# Designing a nanobody against ribonuclease T1

The target is ribonuclease T1, an RNA-cleaving enzyme.

Target sequence: MRISPLISRIGGSAALIAALFVGGATAPAHADVGSICHTDLPSQAHDTLDLIEAGGPFPYPQDGSTFHNREGLLPPQDTGYYKEYTVETPGSPDRGARRIVTGDSHQEDYYTADHYASFDLVDYGC

Starting nanobody: QVQLQESGGGLVQAGGSLRLSCAASGSTSSIVAMGWYRQAPGKEREQVAGIFISGKINYADSVKGRFTISRDNDTVYLQMNSLKPEDTAVYYCAALVRVVTGGRPFKGYWGQGTQVTVSS

Structure prediction before any mutation:
């Protein structure tokens, strides 16, 4: 950052550009959360999102239960903010490892294919 | 295709009891879950209780200890005890059917709803 020699002209500009991205209210991502376009989700994740929108019925008793975020991979929130739902894995004899975790905000949905070991935030803009 | 018919709703005083029934008919052999949902005016529909093909049962926290779901063949019951004004809602029976060949997707079927009103 070369703000000192450009104090009158650019010191604010370069910092302003960084400040625009550092403005905490605008940065939704937590450190370890990736991103996935809504259209790139497997069809089974779309089926789960449809059931969530309808309020059920759900195929598994665990669906709609609290996700506790004990590993801290999602942004920190109060208990009950996150809910977990099964995404079917074709051919699997059990629930498999795919999940949707919802947050309490509009369109705040996270996808995991590895049983909560990593998450992608669903991007509804693509 | 599955048809669901609820009965047993009505008006009851706080602290009272009601028993809801839901008879499923049609192509019922592929039902993987049945349960009860409710919707109060101006609120989103919420699950009250579910009974699943695995034999597991779940309840919403707000009704645990007061409501009991049970099943006899294709009929599901909800025994509602210690009713509170906050339990006032339209109660819907629901069934989830595996539509398939090759595993997915599911299809949900809903009853027409039965009104439960708990007066204080």
């Amino acid at each position: 950052m070369r703000i000192s020699p450009l104090i009158s002209r650019i010191g604010g500009s370069a910092a302003l550009i960084a400040a625009l991205f550092v403005g905490g209210a605008t940065a939704p991502a937590h450190a370890d959360v990736g991103s996935i376009c809504h259209t790139d989700l497997p069809s089974q994740a779309h089926d789960t999102l449809d059931l969530i929108e309808a309020g059920g019925p759900f195929p598994y008793p665990q669906d709609g239960s609290t996700f506790h975020n004990r590993e801290g991979l999602l942004p920190p929130q109060d208990t009950g903010y996150y809910k977990e739902y099964t995404v079917e894995t074709p051919g699997s004899p059990d629930r498999g490892a795919r999940r949707i975790v919802t947050g309490d905000s509009h369109q705040e949905d996270y996808y995991t294919a590895d049983h909560y070991a990593s998450f992608d935030l669903v991007d509804y803009g693509c | 295709q599955v048809q669901l018919q609820e009965s047993g709703g009505g008006l009851v005083q706080a602290g009272g009891s009601l028993r809801l029934s839901c008879a499923a008919s049609g192509s019922t052999s592929s039902i993987v879950a049945m349960g009860w949902y409710r919707q109060a005016p101006g609120k989103e529909r919420e699950q009250v209780a579910g009974i699943f093909i695995s034999g597991k049962i779940n309840y919403a926290d707000s009704v645990k200890g007061r409501f009991t779901i049970s099943r006899d063949n294709d009929t599901v019951y909800l025994q509602m005890n210690s009713l509170k004004p906050e339990d006032t809602a339209v109660y819907y029976c629901a069934a989830l059917v595996r539509v398939v060949t090759g595993g997915r997707p599911f299809k949900g079927y809903w009853g027409q709803g039965t009104q439960v009103t708990v007066s204080s």

The target site comprises helical Asp47, Leu51 and Ala54, the loop Gly55-Gly56-Pro57-Phe58-Pro59-Tyr60-Pro61, and Glu88 in another loop. Numbering is sequential along each chain, without an antibody scheme.

Every structure and binding effect here is computed, not measured. Swaps are always in the binder, and each mutant is compared with its parent, the best design so far.

## T101S and P105R

Q: In CDR3, Thr101 has no steady contact and Pro105 rests on target Asp47. Do T101S and P105R tend to improve or spoil predicted binding?

A: They tend to spoil it. No reliable pose emerges, although arginine could pair with aspartate. Proline's rigidity may matter.

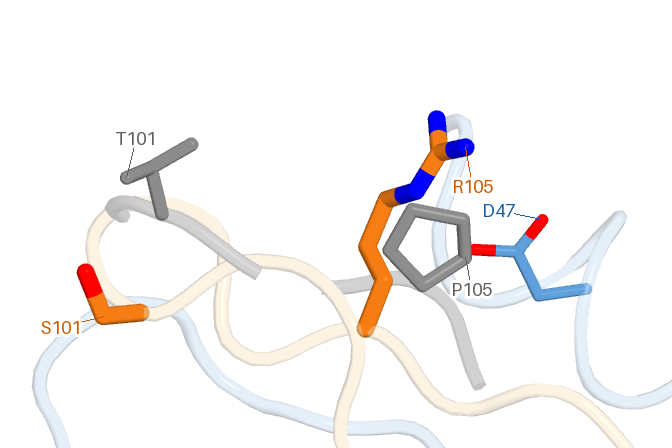
P105R and T101S near target Asp47, with old side chains gray, new ones orange and target residues blue. These views use one predicted model apiece and draw its polar contacts as dashes; a bond that most other predictions lack is treated as absent in the text.

## P105Q and G108Y

Q: Binder Pro105 contacts target Asp47, and CDR3's Gly108 grazes target Pro57. Is P105Q with G108Y a predicted improvement?

A: No, a large regression, with an uncertain pose. Losing both proline and glycine may reshape the loop.

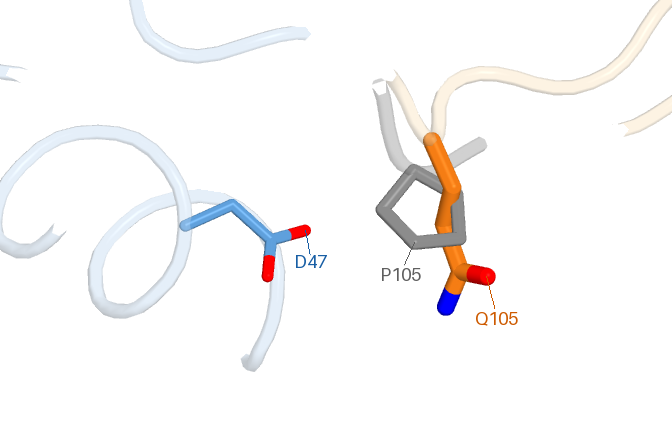
P105Q near target Asp47.

## L96R and P105A

Q: CDR3's Leu96 lies against target Pro57, Phe58 and Pro59, and binder Pro105 against target Asp47. What do L96R and P105A do to modelled binding?

A: They weaken it greatly, leaving no dependable pose. Arginine probably suits this nonpolar patch poorly, though either swap could be responsible.

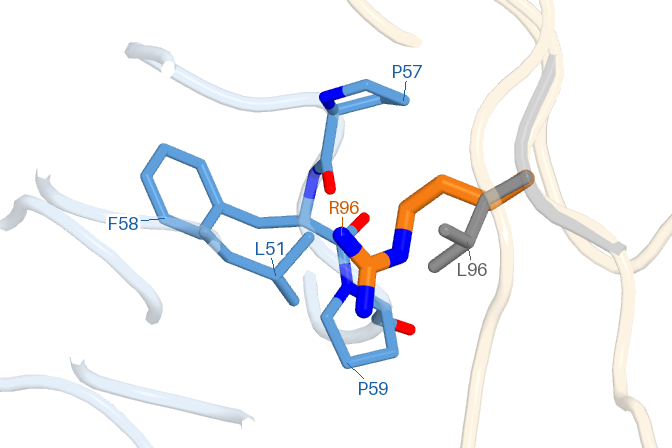
L96R beside target Leu51, Pro57, Phe58 and Pro59.

## K56L

Q: CDR2's Lys56 leans on target Pro61. Is K56L predicted to improve on the parent?

A: Yes, greatly, and it becomes the parent. Leucine touches the same proline, so contacts alone do not explain the gain. Presumably it covers the nonpolar ring without bringing a charge that needs water.

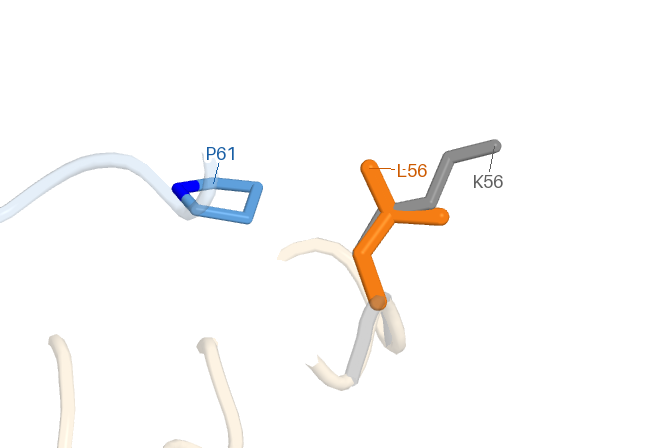
K56L beside target Pro61.

## F52R

Q: CDR2's Phe52 packs against target Pro59, Tyr60 and Pro61. Does F52R tend to improve or spoil predicted binding?

A: It spoils it badly, and the pose becomes uncertain. Aromatic faces stack well on prolines, which a flexible, charged chain probably cannot match.

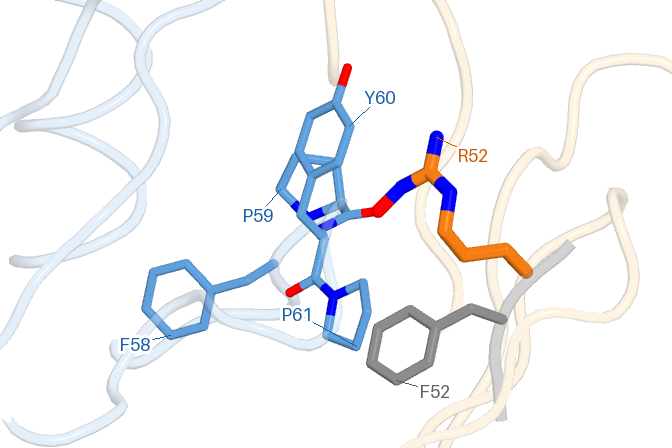
F52R beside target Phe58 through Pro61.

## F52P and I57T

Q: Binder Phe52 covers target Pro59 through Pro61, while CDR2's Ile57 has no lasting contact. Does F52P with I57T represent a predicted improvement?

A: No, a severe regression, without a trustworthy pose. Proline may remove needed surface and distort the backbone, though I57T could contribute.

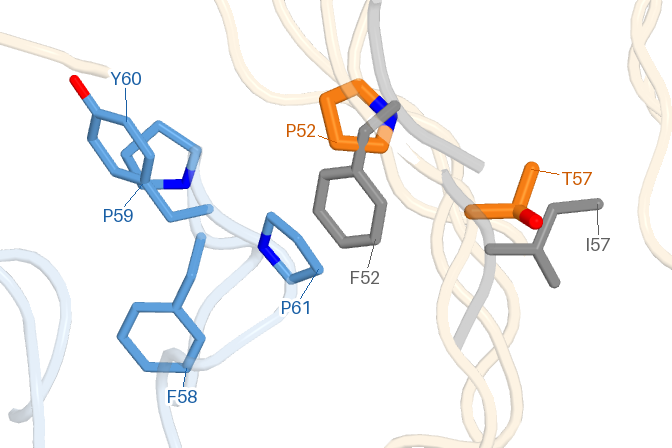
F52P and I57T near target Phe58 through Pro61.

## F52N and L56I

Q: Binder Phe52 spans target Pro59 through Pro61, and binder Leu56 shares that last proline. What do F52N and L56I do to computed binding?

A: They weaken it sharply. Both new residues touch target Pro61, but Asn52 misses target Pro59 and Tyr60, the likely cost. New hydrogen bonds, from binder Arg45 to target Ala54's backbone and binder Asn58 to target Ser65, do not compensate.

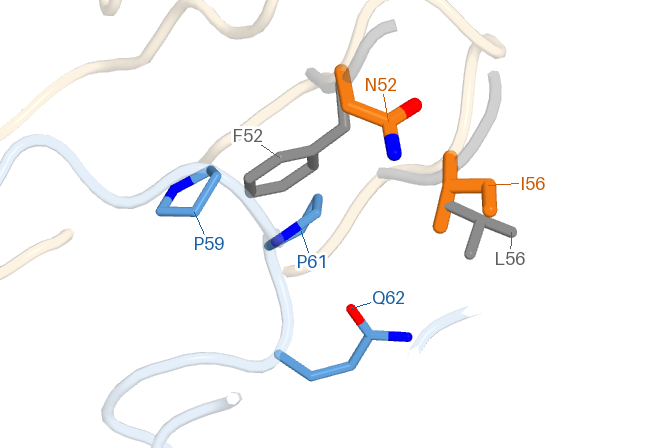
F52N and L56I beside target Pro59, Pro61 and Gln62.

## L56I and L96Y

Q: Binder Leu56 meets target Pro61, and binder Leu96 meets target Pro57 through Pro59. Is L56I with L96Y predicted to beat the parent?

A: No, it is a long step backward, with no convincing pose. Tyrosine may be too bulky, but its effect cannot be separated from isoleucine's.

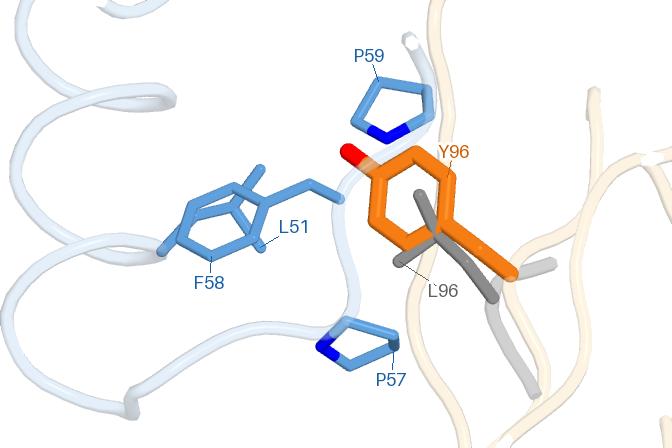
L96Y beside target Leu51, Pro57, Phe58 and Pro59.

## L96W and F106M

Q: Binder Leu96 sits on target Pro57 through Pro59, and CDR3's Phe106 on target Pro59 and Glu88. Do L96W and F106M tend to improve or spoil predicted binding?

A: They spoil it severely, and the pose is unresolved. Tryptophan may crowd the target loop, while methionine gives up a flat packing face.

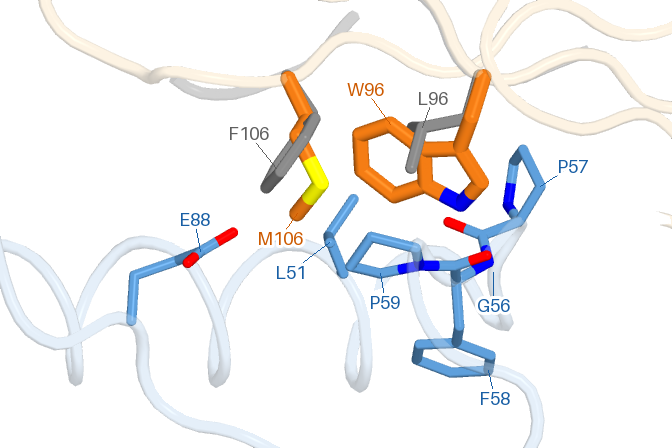
L96W and F106M near target Leu51, Gly56 through Pro59, and Glu88.

## I53S and F106Y

Q: CDR2's Ile53 has no steady contact, and binder Phe106 touches target Pro59 and Glu88. Is the I53S, F106Y mutant a predicted improvement?

A: Yes, and both swaps carry forward. Tyr106 keeps the packing and hydrogen-bonds to target Glu88, plausibly the main benefit, since Ser53 makes no steady contact. Elsewhere, binder Arg98 loses its salt bridge to that glutamate, and binder Arg45 gains a hydrogen bond to target Ala54's backbone.

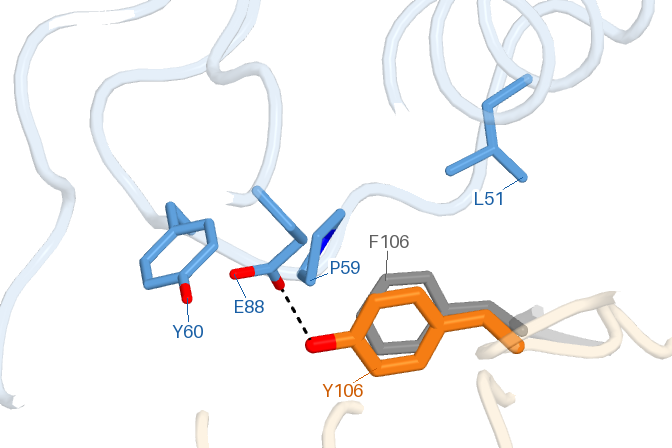
F106Y beside target Leu51, Pro59, Tyr60 and Glu88.

## F52R and K107A

Q: Binder Phe52 rests on target Pro59 through Pro61, while CDR3's Lys107 lacks stable contacts. What do F52R and K107A do to predicted binding?

A: They weaken it drastically, leaving the pose in doubt. F52R alone did likewise, so it probably suffices here.

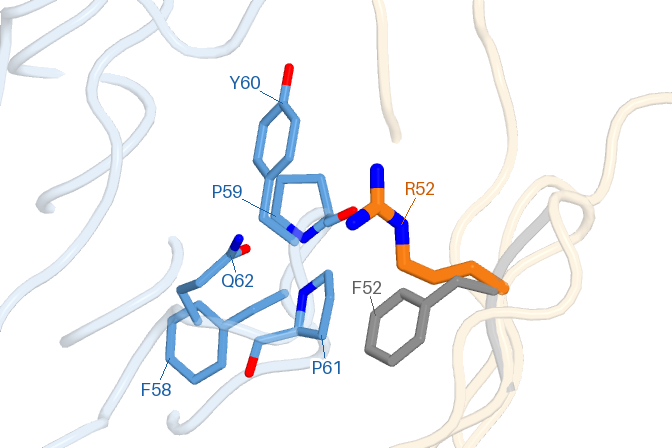
F52R beside target Phe58 through Gln62.

## L96F

Q: Binder Leu96 nestles against target Pro57 through Pro59. Is L96F predicted to improve on the parent?

A: No, it falls far behind, with no reliable pose. Both side chains are nonpolar, which suggests that size and shape matter here.

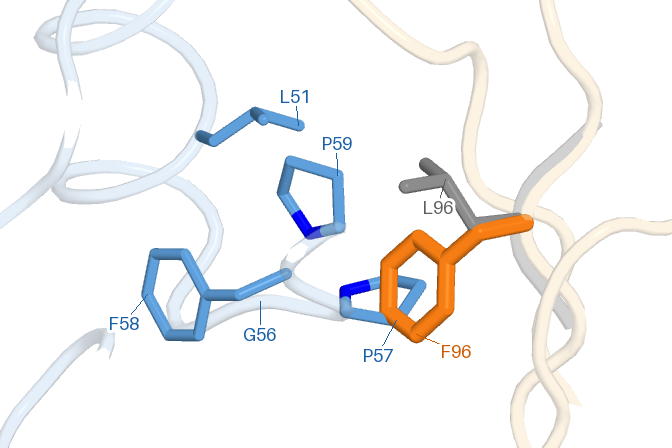
L96F beside target Leu51 and Gly56 through Pro59.

## F52Y and A95F

Q: Binder Phe52 lies along target Pro59 through Pro61, and CDR3's Ala95 brushes target Pro57. Do F52Y and A95F tend to improve or spoil modelled binding?

A: They tend to improve it, giving a new parent. Tyr52 keeps the ring's contacts, Phe95 still only brushes target Pro57, and CDR1's Val32 now reaches target Pro59. The fit may be snugger, but neither swap can be credited alone.

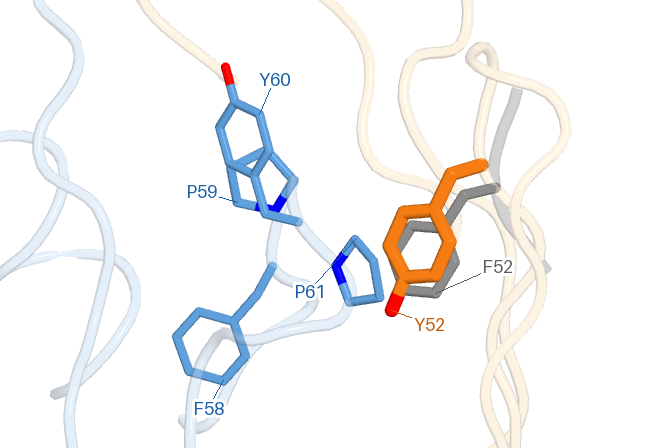
F52Y beside target Phe58 through Pro61.

## Y106L and G108I

Q: Binder Tyr106 contacts target Pro59 and hydrogen-bonds to target Glu88, while binder Gly108 skims target Pro57. Is Y106L with G108I a predicted improvement?

A: No, a large regression. Leu106 only grazes target Leu51 and Glu88. Ile108 packs against target Leu51 and Pro57, binder Leu96 reaches target Leu51, and binder Arg98 regains its salt bridge. These gains apparently cannot offset losing the tyrosine, the glycine or both.

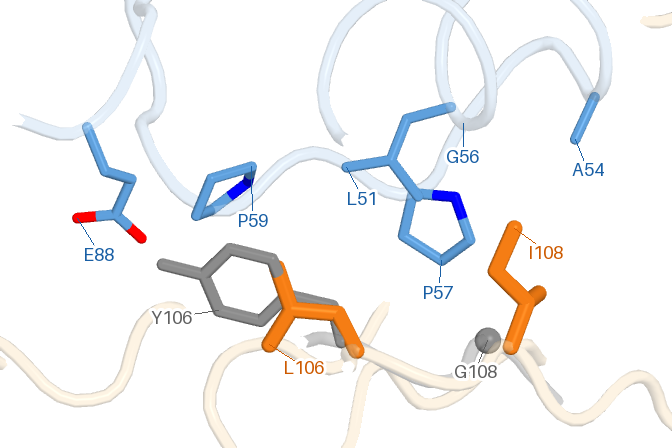
Y106L and G108I near target Leu51, Pro57, Pro59 and Glu88.

## Y106K

Q: Binder Tyr106 links target Pro59 and Glu88. What does Y106K do to predicted binding?

A: It weakens it greatly. Lysine forms a salt bridge with target Glu88 but abandons target Pro59. Ring packing plus a hydrogen bond seems worth more than the charge pair.

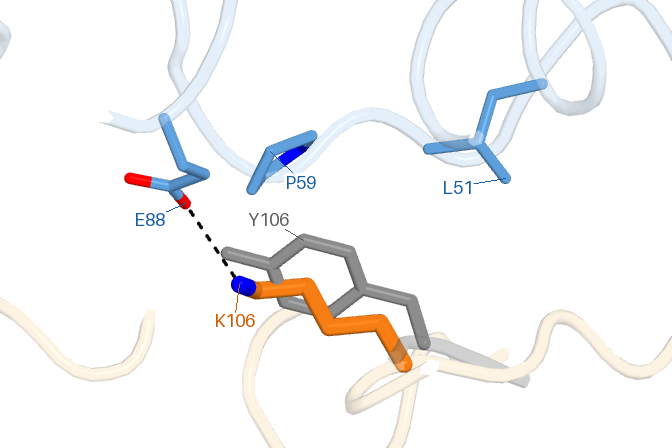
Y106K beside target Leu51, Pro59 and Glu88.

## Y52L and F95N

Q: Binder Tyr52 covers target Pro59 through Pro61, and binder Phe95 lightly touches target Pro57. Is Y52L with F95N predicted to surpass the parent?

A: No, it is a major step backward, with an uncertain pose. Leucine may be unable to replace a flat ring, though F95N could also hurt.

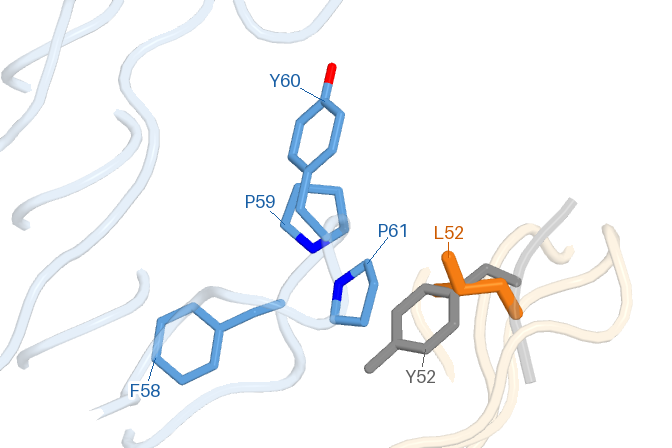
Y52L beside target Phe58 through Pro61.

## R104Y and Y106D

Q: CDR3's Arg104 grazes target Asp47, and binder Tyr106 engages target Pro59 and Glu88. Do R104Y and Y106D tend to improve or spoil predicted binding?

A: They tend to spoil it. Tyr104 packs against target Glu88, but Asp106 puts a negative charge beside that glutamate. Repulsion and lost ring packing are likely causes.

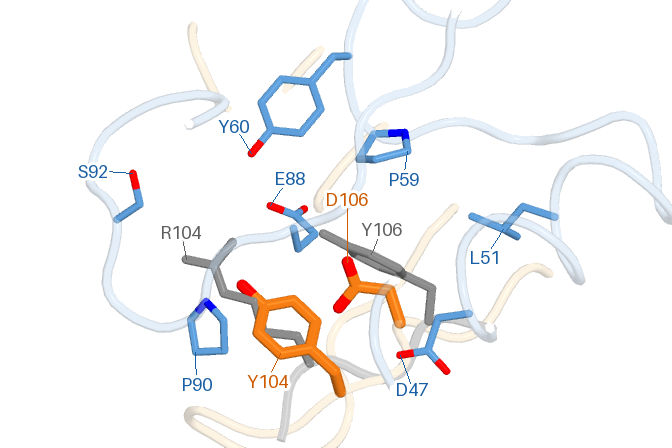
Y106D and R104Y near target Asp47, Pro59, Tyr60 and Glu88.

## What this target wants

The best design carries F52Y, I53S, K56L, A95F and F106Y. It has a confidently modelled interface and is predicted to bind far better than the start.

Final sequence: QVQLQESGGGLVQAGGSLRLSCAASGSTSSIVAMGWYRQAPGKEREQVAGIYSSGLINYADSVKGRFTISRDNDTVYLQMNSLKPEDTAVYYCAFLVRVVTGGRPYKGYWGQGTQVTVSS

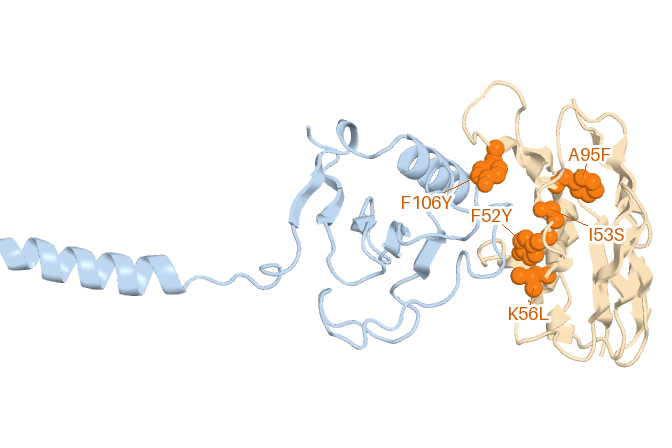
The final complex, target pale blue and binder pale orange, with side chains changed from the start as orange spheres.

The predictions favor close, largely nonpolar packing along the target's proline-rich loop. In the binder, that means an aromatic ring at 52 over target Pro59 through Pro61, leucine at 56 on target Pro61, and leucine at 96 against target Pro57 through Pro59. At 106 they favor tyrosine, which both packs on target Pro59 and hydrogen-bonds to target Glu88.

Binder Val32, Tyr37, Ala94 and Trp110 add packing, while binder Arg45 and Asn58 hydrogen-bond to the backbone of target Ala54 and Pro61, respectively. None of these is varied here.

The predictions disfavor nonaromatic residues at binder positions 52 and 106, even one offering a salt bridge, and aromatics or arginine at 96. Binder Pro105 and Gly108 also look worth keeping, although they are only replaced alongside other swaps.